# Substitutions in a minibinder directed at a Streptomyces DUF5753 protein

The target, a DUF5753 domain-containing protein from Streptomyces, was represented by this sequence: MIDTSHQAWWGAYANVLPSTYADLIALENEATVIRCYSPQLIGALLQTPAYAHALISSSPRASTQKTASALVQVRQGRREILTRPDNPTELRTVIDESALHPRAGAAADLMRDQLLILLSMTERENVTLRVMPLDAPLNPGLTSNMTIMKFGDPWQPVAMVDHNRGGVFLEAPEDVNAFTEVFDSVYESALPPNQSRELIKKYLKGNTYA

The starting design was a minibinder of 67 residues: MSERQRIYRSAVERVLRQPDVDEGAVRAILRGIDDGRIDSLIELVRAMRAAEEPGSADEVRLLFRRR

Modelled complex:
Amino acid sequence: MIDTSHQAWWGAYANVLPSTYADLIALENEATVIRCYSPQLIGALLQTPAYAHALISSSPRASTQKTASALVQVRQGRREILTRPDNPTELRTVIDESALHPRAGAAADLMRDQLLILLSMTERENVTLRVMPLDAPLNPGLTSNMTIMKFGDPWQPVAMVDHNRGGVFLEAPEDVNAFTEVFDSVYESALPPNQSRELIKKYLKGNTYA
Amino acid sequence: MSERQRIYRSAVERVLRQPDVDEGAVRAILRGIDDGRIDSLIELVRAMRAAEEPGSADEVRLLFRRR
Repeated sequence: MIDTSHQAWWGAYANVLPSTYADLIALENEATVIRCYSPQLIGALLQTPAYAHALISSSPRASTQKTASALVQVRQGRREILTRPDNPTELRTVIDESALHPRAGAAADLMRDQLLILLSMTERENVTLRVMPLDAPLNPGLTSNMTIMKFGDPWQPVAMVDHNRGGVFLEAPEDVNAFTEVFDSVYESALPPNQSRELIKKYLKGNTYA
Repeated sequence: MSERQRIYRSAVERVLRQPDVDEGAVRAILRGIDDGRIDSLIELVRAMRAAEEPGSADEVRLLFRRR
């Protein structure tokens, strides 16, 4: 019997994962580059466990603590594509300034810890994070999240728009190209990385004082 | 046969050569590609995930692996 050390780790969660979510995780693990725009929330690949738990447990559909905990563990496991020692995925991401804002009802340290993790991740060579400022010009890309996954040759990229139970995947070249053009427009309109880090630090100080 | 179908077929044939795969399930995927029932990367990934056996190789990773 041959030992296969390459088993998919998310298989342990098959009973709690919608099929489209498992599809996403499988694709993420093979992606060489991910472009991600997150208009209102910190993107899943950058969430702390506490941030993820707050989002997941606020939904009526995560009705048990065991299910919520499992989904948080899945989200944590997904982050490993950025930190694994071999072939870490390149992440190019834009988040809206509104996602940095304190949230009513959240524990005071929830956003502080989340912003610290964002800053930590920006130190990695494979992670580029830009913040779209509140006063940015109108841009049609600001109306939806998007994820664009690129793979090594010969595989064509895939775009996805996220929703509560997974995503809607788009694969036609014209669709993927359109999403890529929109992402590039959003990315170019966002603050450069250094200014983005300074803005995150500003919110970090504000959370400390609030 | 489209360029997409050629890419999919070649990758699945490579997976079929691996020692810990369900050969019958993987050959069914090849038929699905040839018949046009598997006509997108998402459909291919779903089919490969469905063919995985507990304790066997991650067939999606094998699909993407270069020689």

The target site combined a helical face bearing A22, D23, A26, L27 and E30, the strand residues V158 and F169, and loops carrying H6 to A8, F151 to Q156, and E171. It thus offered aromatic and aliphatic surfaces alongside several carboxylates. The binder met it with its first, third and fourth helices and adjoining loops.

All structures and effects on binding described here came from computation rather than experiment. Each mutant was compared with the parent sequence, meaning the best design up to that point. Residues belong to the binder unless assigned to the target.

## L44S

L44S, in the third helix, was predicted to weaken binding greatly. Leucine had rested against target W155, whereas serine made no lasting contact. The binder also shifted, and I7 lost its hold on target P154 and W155. A small polar side chain probably could not replace the hydrocarbon surface that leucine offered the indole ring. The parent sequence was kept.

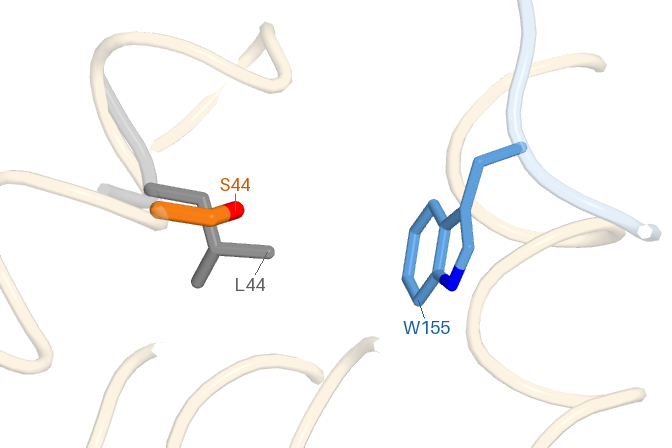
L44S beside target W155, with the old side chain gray, the new one orange and target residues blue. Dashes in these pictures mark polar contacts in a single prediction; the text follows the consensus of the predictions, so the two can differ.

## A57W and R61K

The computed result for A57W with R61K was much weaker binding, and the pair was dropped. Loop residue A57 had made no steady contact, while R61 in the fourth helix had lain against target E30. The mutant could not be placed reliably on the target. Either the bulk of tryptophan or the loss of arginine's broad guanidinium group might have been responsible.

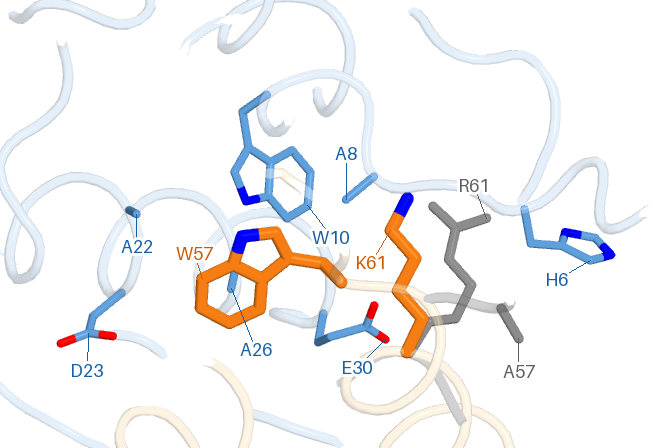
A57W and R61K laid onto the parent pose, with target residues including H6, W10, A26 and E30.

## F64V and R66Y

F64V with R66Y seemed to diminish predicted affinity sharply. F64, in the fourth helix, had packed against target E30, F151 and W155, while loop residue R66 had only grazed target D153. No dependable binding arrangement emerged. Shrinking the well-connected aromatic ring was the likelier cause, although the tyrosine could have contributed, and neither substitution was kept.

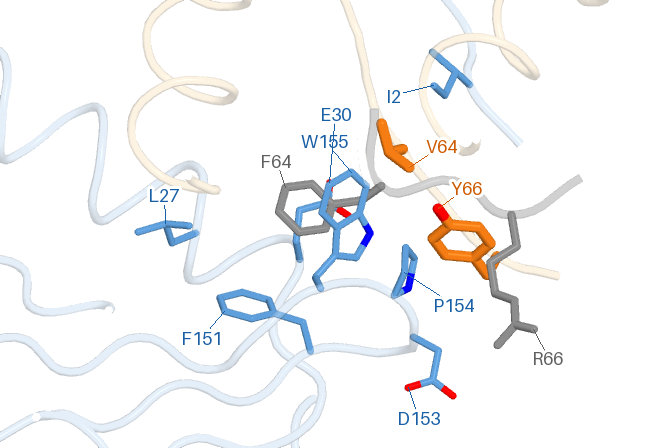
F64V and R66Y with target residues including E30, F151, D153 and W155.

## A57L and D58L

Swapping in A57L and D58L left the design about as good a binder in the prediction. D58 had touched target Q7 and A8, but neither leucine engaged the target steadily. Instead, E59 reached target Q7 and V60 met target A26, possibly offsetting the loss. Added hydrophobicity in this loop brought no evident benefit, and the parent sequence stood.

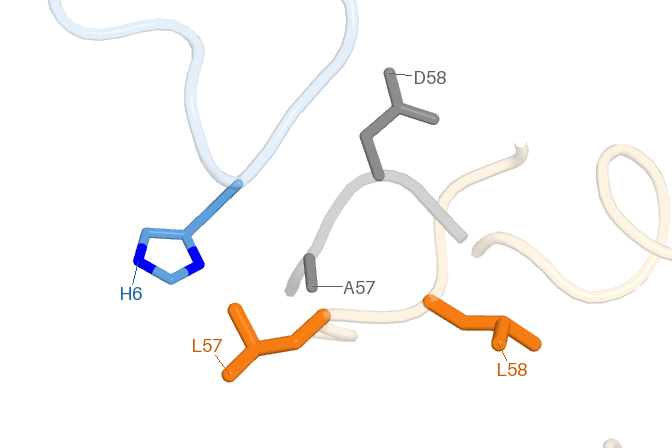
A57L and D58L near target H6, with the parent binder laid onto the new pose.

## E13R and S40N

The next mutant combined E13R and S40N. It hurt predicted binding badly and was set aside. E13, in the first helix, had no steady partner on the target, but S40, just before the third helix, had formed a hydrogen bond to target E171. Asparagine may have failed to reproduce the geometry of that short hydroxyl donor, though two substitutions and an uncertain pose left the cause open.

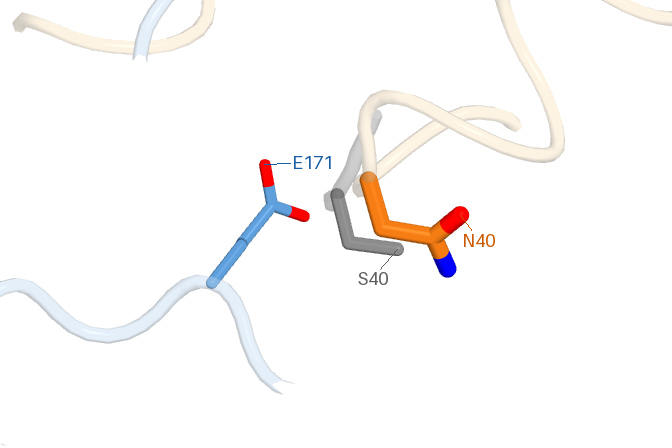
S40N beside target E171.

## I7L and S56Q

Against the parent sequence, the I7L and S56Q mutant ranked about equally for predicted binding and was not adopted. In the first helix, leucine covered target P154 and W155 as isoleucine had. Loop residue 56 still only brushed target Q7, and V60 gained contact with target A26. The two target rings apparently accepted either aliphatic isomer.

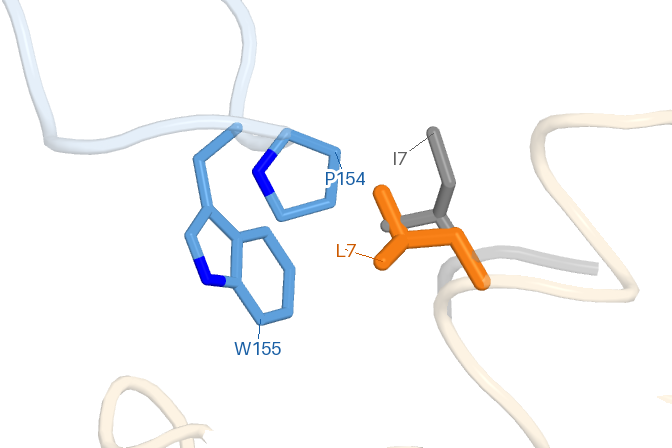
I7L beside target P154 and W155.

## R46H and S56E

R46H with S56E left modelled binding essentially as it was. R46, in the third helix, had formed a salt bridge with target D23. Histidine stayed against that residue and made hydrogen bonds to it and to target S19. R49 also bonded to the backbone of target S19, and I42 reached target L27, while E56 had no steady contact. These additions may have compensated for the missing ion pair. The parent sequence was retained.

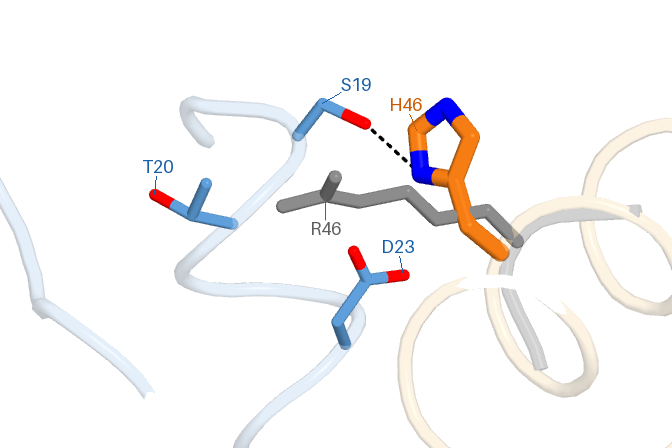
R46H with target S19, T20 and D23.

## I42V

Computation indicated tighter binding for I42V, near the start of the third helix. Valine preserved the packing against target F169 and E171 and the backbone hydrogen bond to the latter, and it added contact with target D23. Neighbouring L41 reached target V158, while D58 lost touch with target Q7. Trimming a methyl group may have let the helix settle more comfortably while keeping a branched, nonpolar side chain. This mutant became the parent sequence.

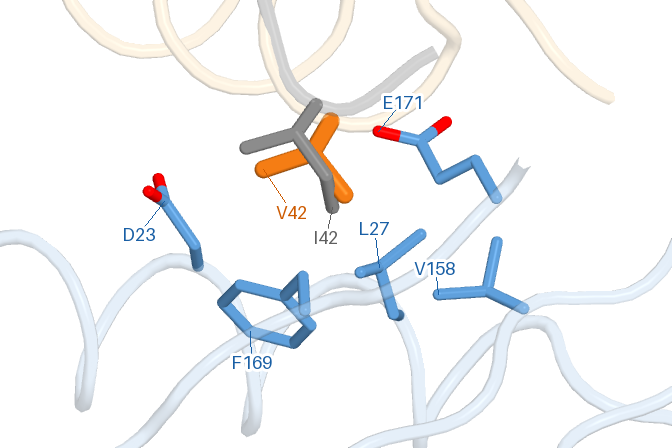
I42V among target D23, L27, V158, F169 and E171.

## V60A and R66Q

V60A with R66Q appeared to lower predicted affinity and was rejected. V60, in the fourth helix, had lightly touched target A26 and E30, and alanine no longer did. Residue 66 had no steady contact before or after. Loss of a little peripheral packing was a plausible cause, but such small contact changes did not fully explain the result.

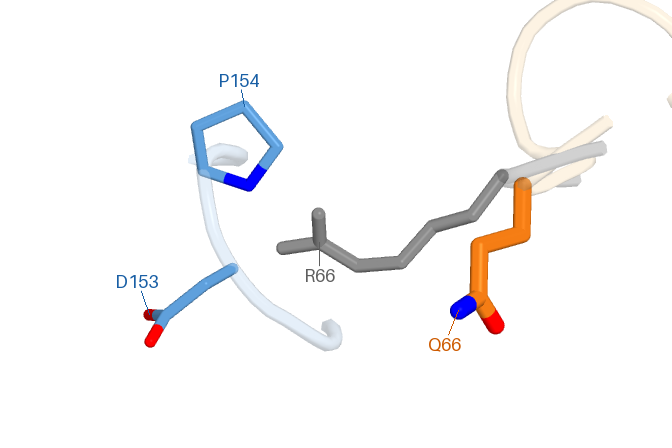
R66Q near target D153 and P154.

## A11I and L63M

Introducing A11I and L63M made a far weaker predicted binder. A11 in the first helix and L63 in the fourth had both lain against target W155. The larger I11 touched target P154 as well, but M63 disengaged and the binder shifted. I7 left target P154 and W155 for Q156, Y8 exchanged target W155 for a hydrogen bond to target E171, and S10 met target P154. The new contacts apparently did not repay the disturbed packing around the tryptophan, and both substitutions were discarded.

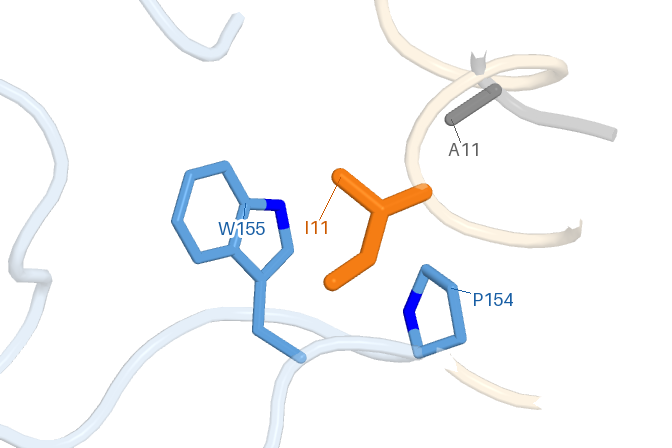
A11I beside target P154 and W155.

## F64H

F64H was examined on its own. It severely harmed predicted binding, so phenylalanine stayed. The parent ring had contacted target E30, F151 and W155, whereas the mutant had no trustworthy pose. Histidine is also flat and aromatic, but smaller and more polar, which suggested that aromaticity alone did not satisfy this part of the site.

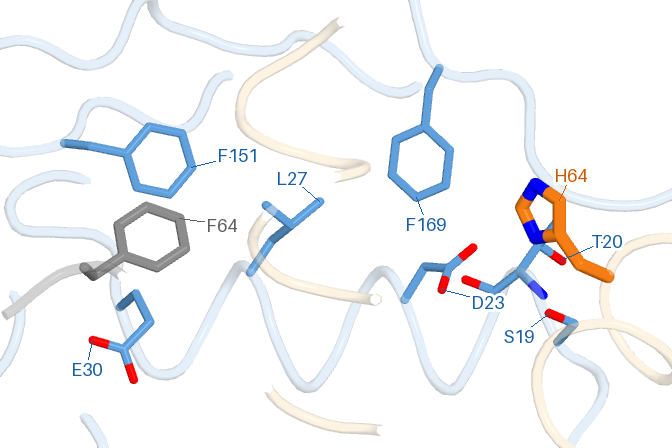
F64H laid onto the parent pose, with target residues including L27, E30 and F151.

## S40P and R46M

Compared with the parent sequence, the S40P and R46M mutant ranked far lower for predicted binding and was abandoned. Its position on the target was unresolved. Proline lacked the hydroxyl of S40, which had bonded to target E171, and methionine could not form the salt bridge to target D23. Unlike the histidine tried earlier, it offered no side-chain hydrogen bond donor either. One or both polar losses probably mattered.

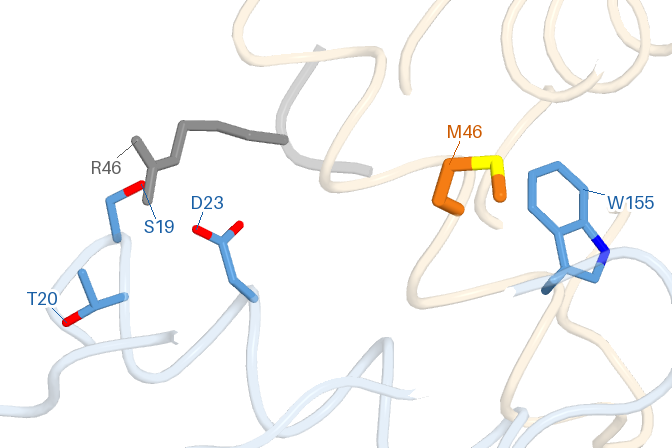
R46M laid onto the parent pose, with target S19, T20, D23 and W155.

## P54K

P54K left predicted binding about where it was. This loop proline had only skimmed target Q7. Lysine made no persistent contact, and D58 regained its contact with target Q7. The position seemed to contribute little to recognition, and the substitution was not carried forward.

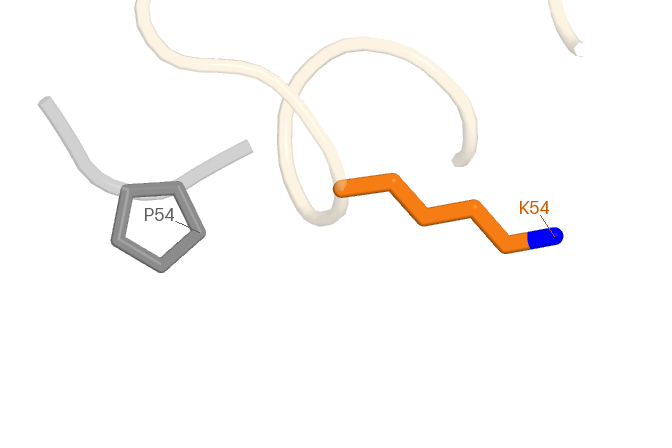
P54K with the parent binder laid onto the new pose and no target residue near enough to draw.

## V45Q and L63M

Much weaker binding was computed for V45Q with L63M, and the parent sequence remained. V45, in the third helix, had packed against target L27, and L63 against target W155. No reliable complex was obtained. A polar amide may have suited the target leucine poorly, but L63M had also appeared in an earlier, much weaker mutant, and neither substitution was tested alone.

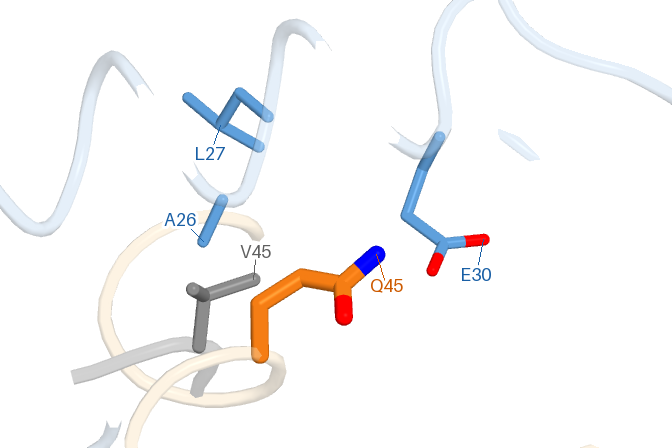
V45Q with target A26, L27 and E30.

## I7V and F64K

I7V with F64K seemed to reduce modelled affinity steeply and was not kept. The mutant lacked a credible pose. Valine shortened the side chain that had met target P154 and W155, while lysine replaced the ring beside target E30, F151 and W155. Given the F64H result, losing phenylalanine was a plausible explanation, although a role for I7V could not be excluded.

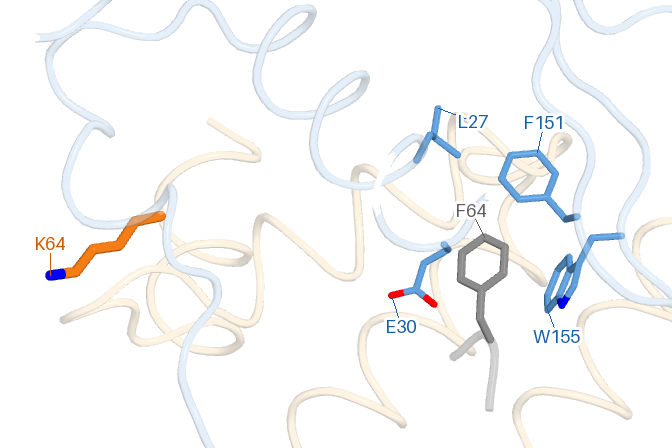
F64K laid onto the parent pose, with target L27, E30, F151 and W155.

## G24A

Swapping in G24A gave an about equally good predicted binder, and the parent sequence was unchanged. Neither glycine nor alanine at this position in the second helix steadily touched the target. Elsewhere, D58 gained contact with target A8 and L41 lost contact with target V158, with no evident net effect.

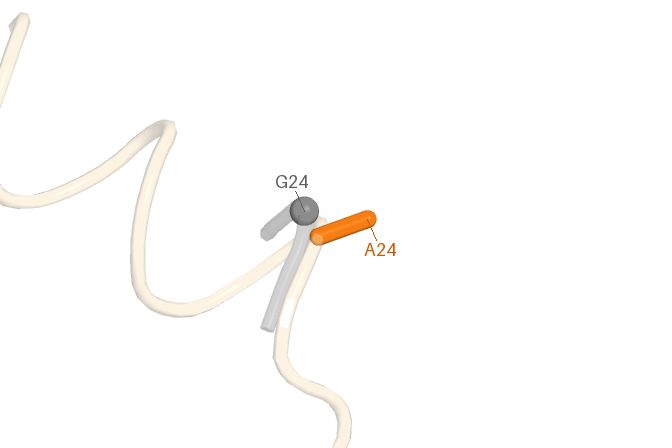
G24A, with no target residue close enough to be shown.

## F64R

Another mutant carried F64R alone. It hurt predicted binding greatly, gave no well-defined pose and was dropped. Arginine could in principle have paired with target E30, but phenylalanine had also packed against target F151 and W155. Together with the valine, histidine and lysine mutants, this suggested that a large nonpolar ring mattered more here than complementary charge.

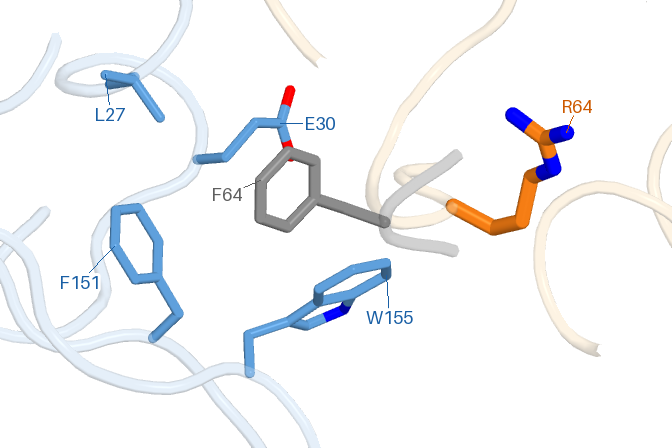
F64R laid onto the parent pose, with target L27, E30, F151 and W155.

## A57P and E59H

Set against the parent sequence, the A57P and E59H mutant ranked higher for predicted binding, and both substitutions were kept. P57 lightly touched target H6, where alanine had made no steady contact. Residue 59, in the fourth helix, remained without a steady partner. D58 gained contact with target A8 and V60 with target A26, although D58 also approached the like charge of target E30 and V42 lost contact with target D23. Proline may have stiffened the loop favorably, or removing a glutamate may have eased repulsion from the acidic site. The two effects could not be separated.

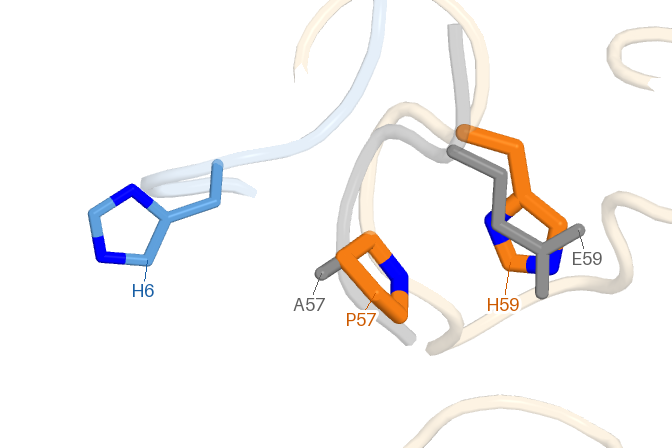
A57P and E59H near target H6.

## The resulting design

The best design carried I42V, A57P and E59H. It ranked above the start for predicted binding, and its interface was modelled with confidence.

Its sequence was: MSERQRIYRSAVERVLRQPDVDEGAVRAILRGIDDGRIDSLVELVRAMRAAEEPGSPDHVRLLFRRR

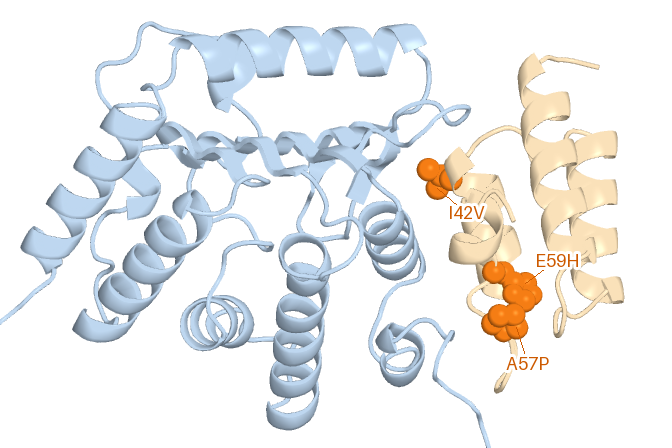
The whole final complex, with the target pale blue, the binder pale orange and the side chains introduced by I42V, A57P and E59H as orange spheres.

## What the target asked of a binder

The predictions favored nonpolar packing around target W155, supplied by I7, Y8, A11, L44, L63 and F64, with L41 extending it to target L27 and F151 and V45 to target L27. The clearest preferences were leucine over serine at 44, phenylalanine at 64 and valine over isoleucine at 42. Position 7 appeared to accept leucine too.

Around this patch, the favored designs gave the target's carboxylates polar partners. S40 and the backbone of residues 41 and 42 bonded to target E171, R46 and R49 paired with target D23, and R61 met target E30. A hydrogen-bonding histidine was tolerated at 46. The loop around residues 54 to 58 accepted several substitutions, and P57 was favored in combination with H59.

The predictions argued against smaller, polar or charged replacements for F64 and against a small polar residue at 44. With less certainty, because the substitutions came in pairs, they also discouraged enlarging A11, shortening V60, placing tryptophan at 57 or methionine at 46, and replacing S40, V45, R61 or L63.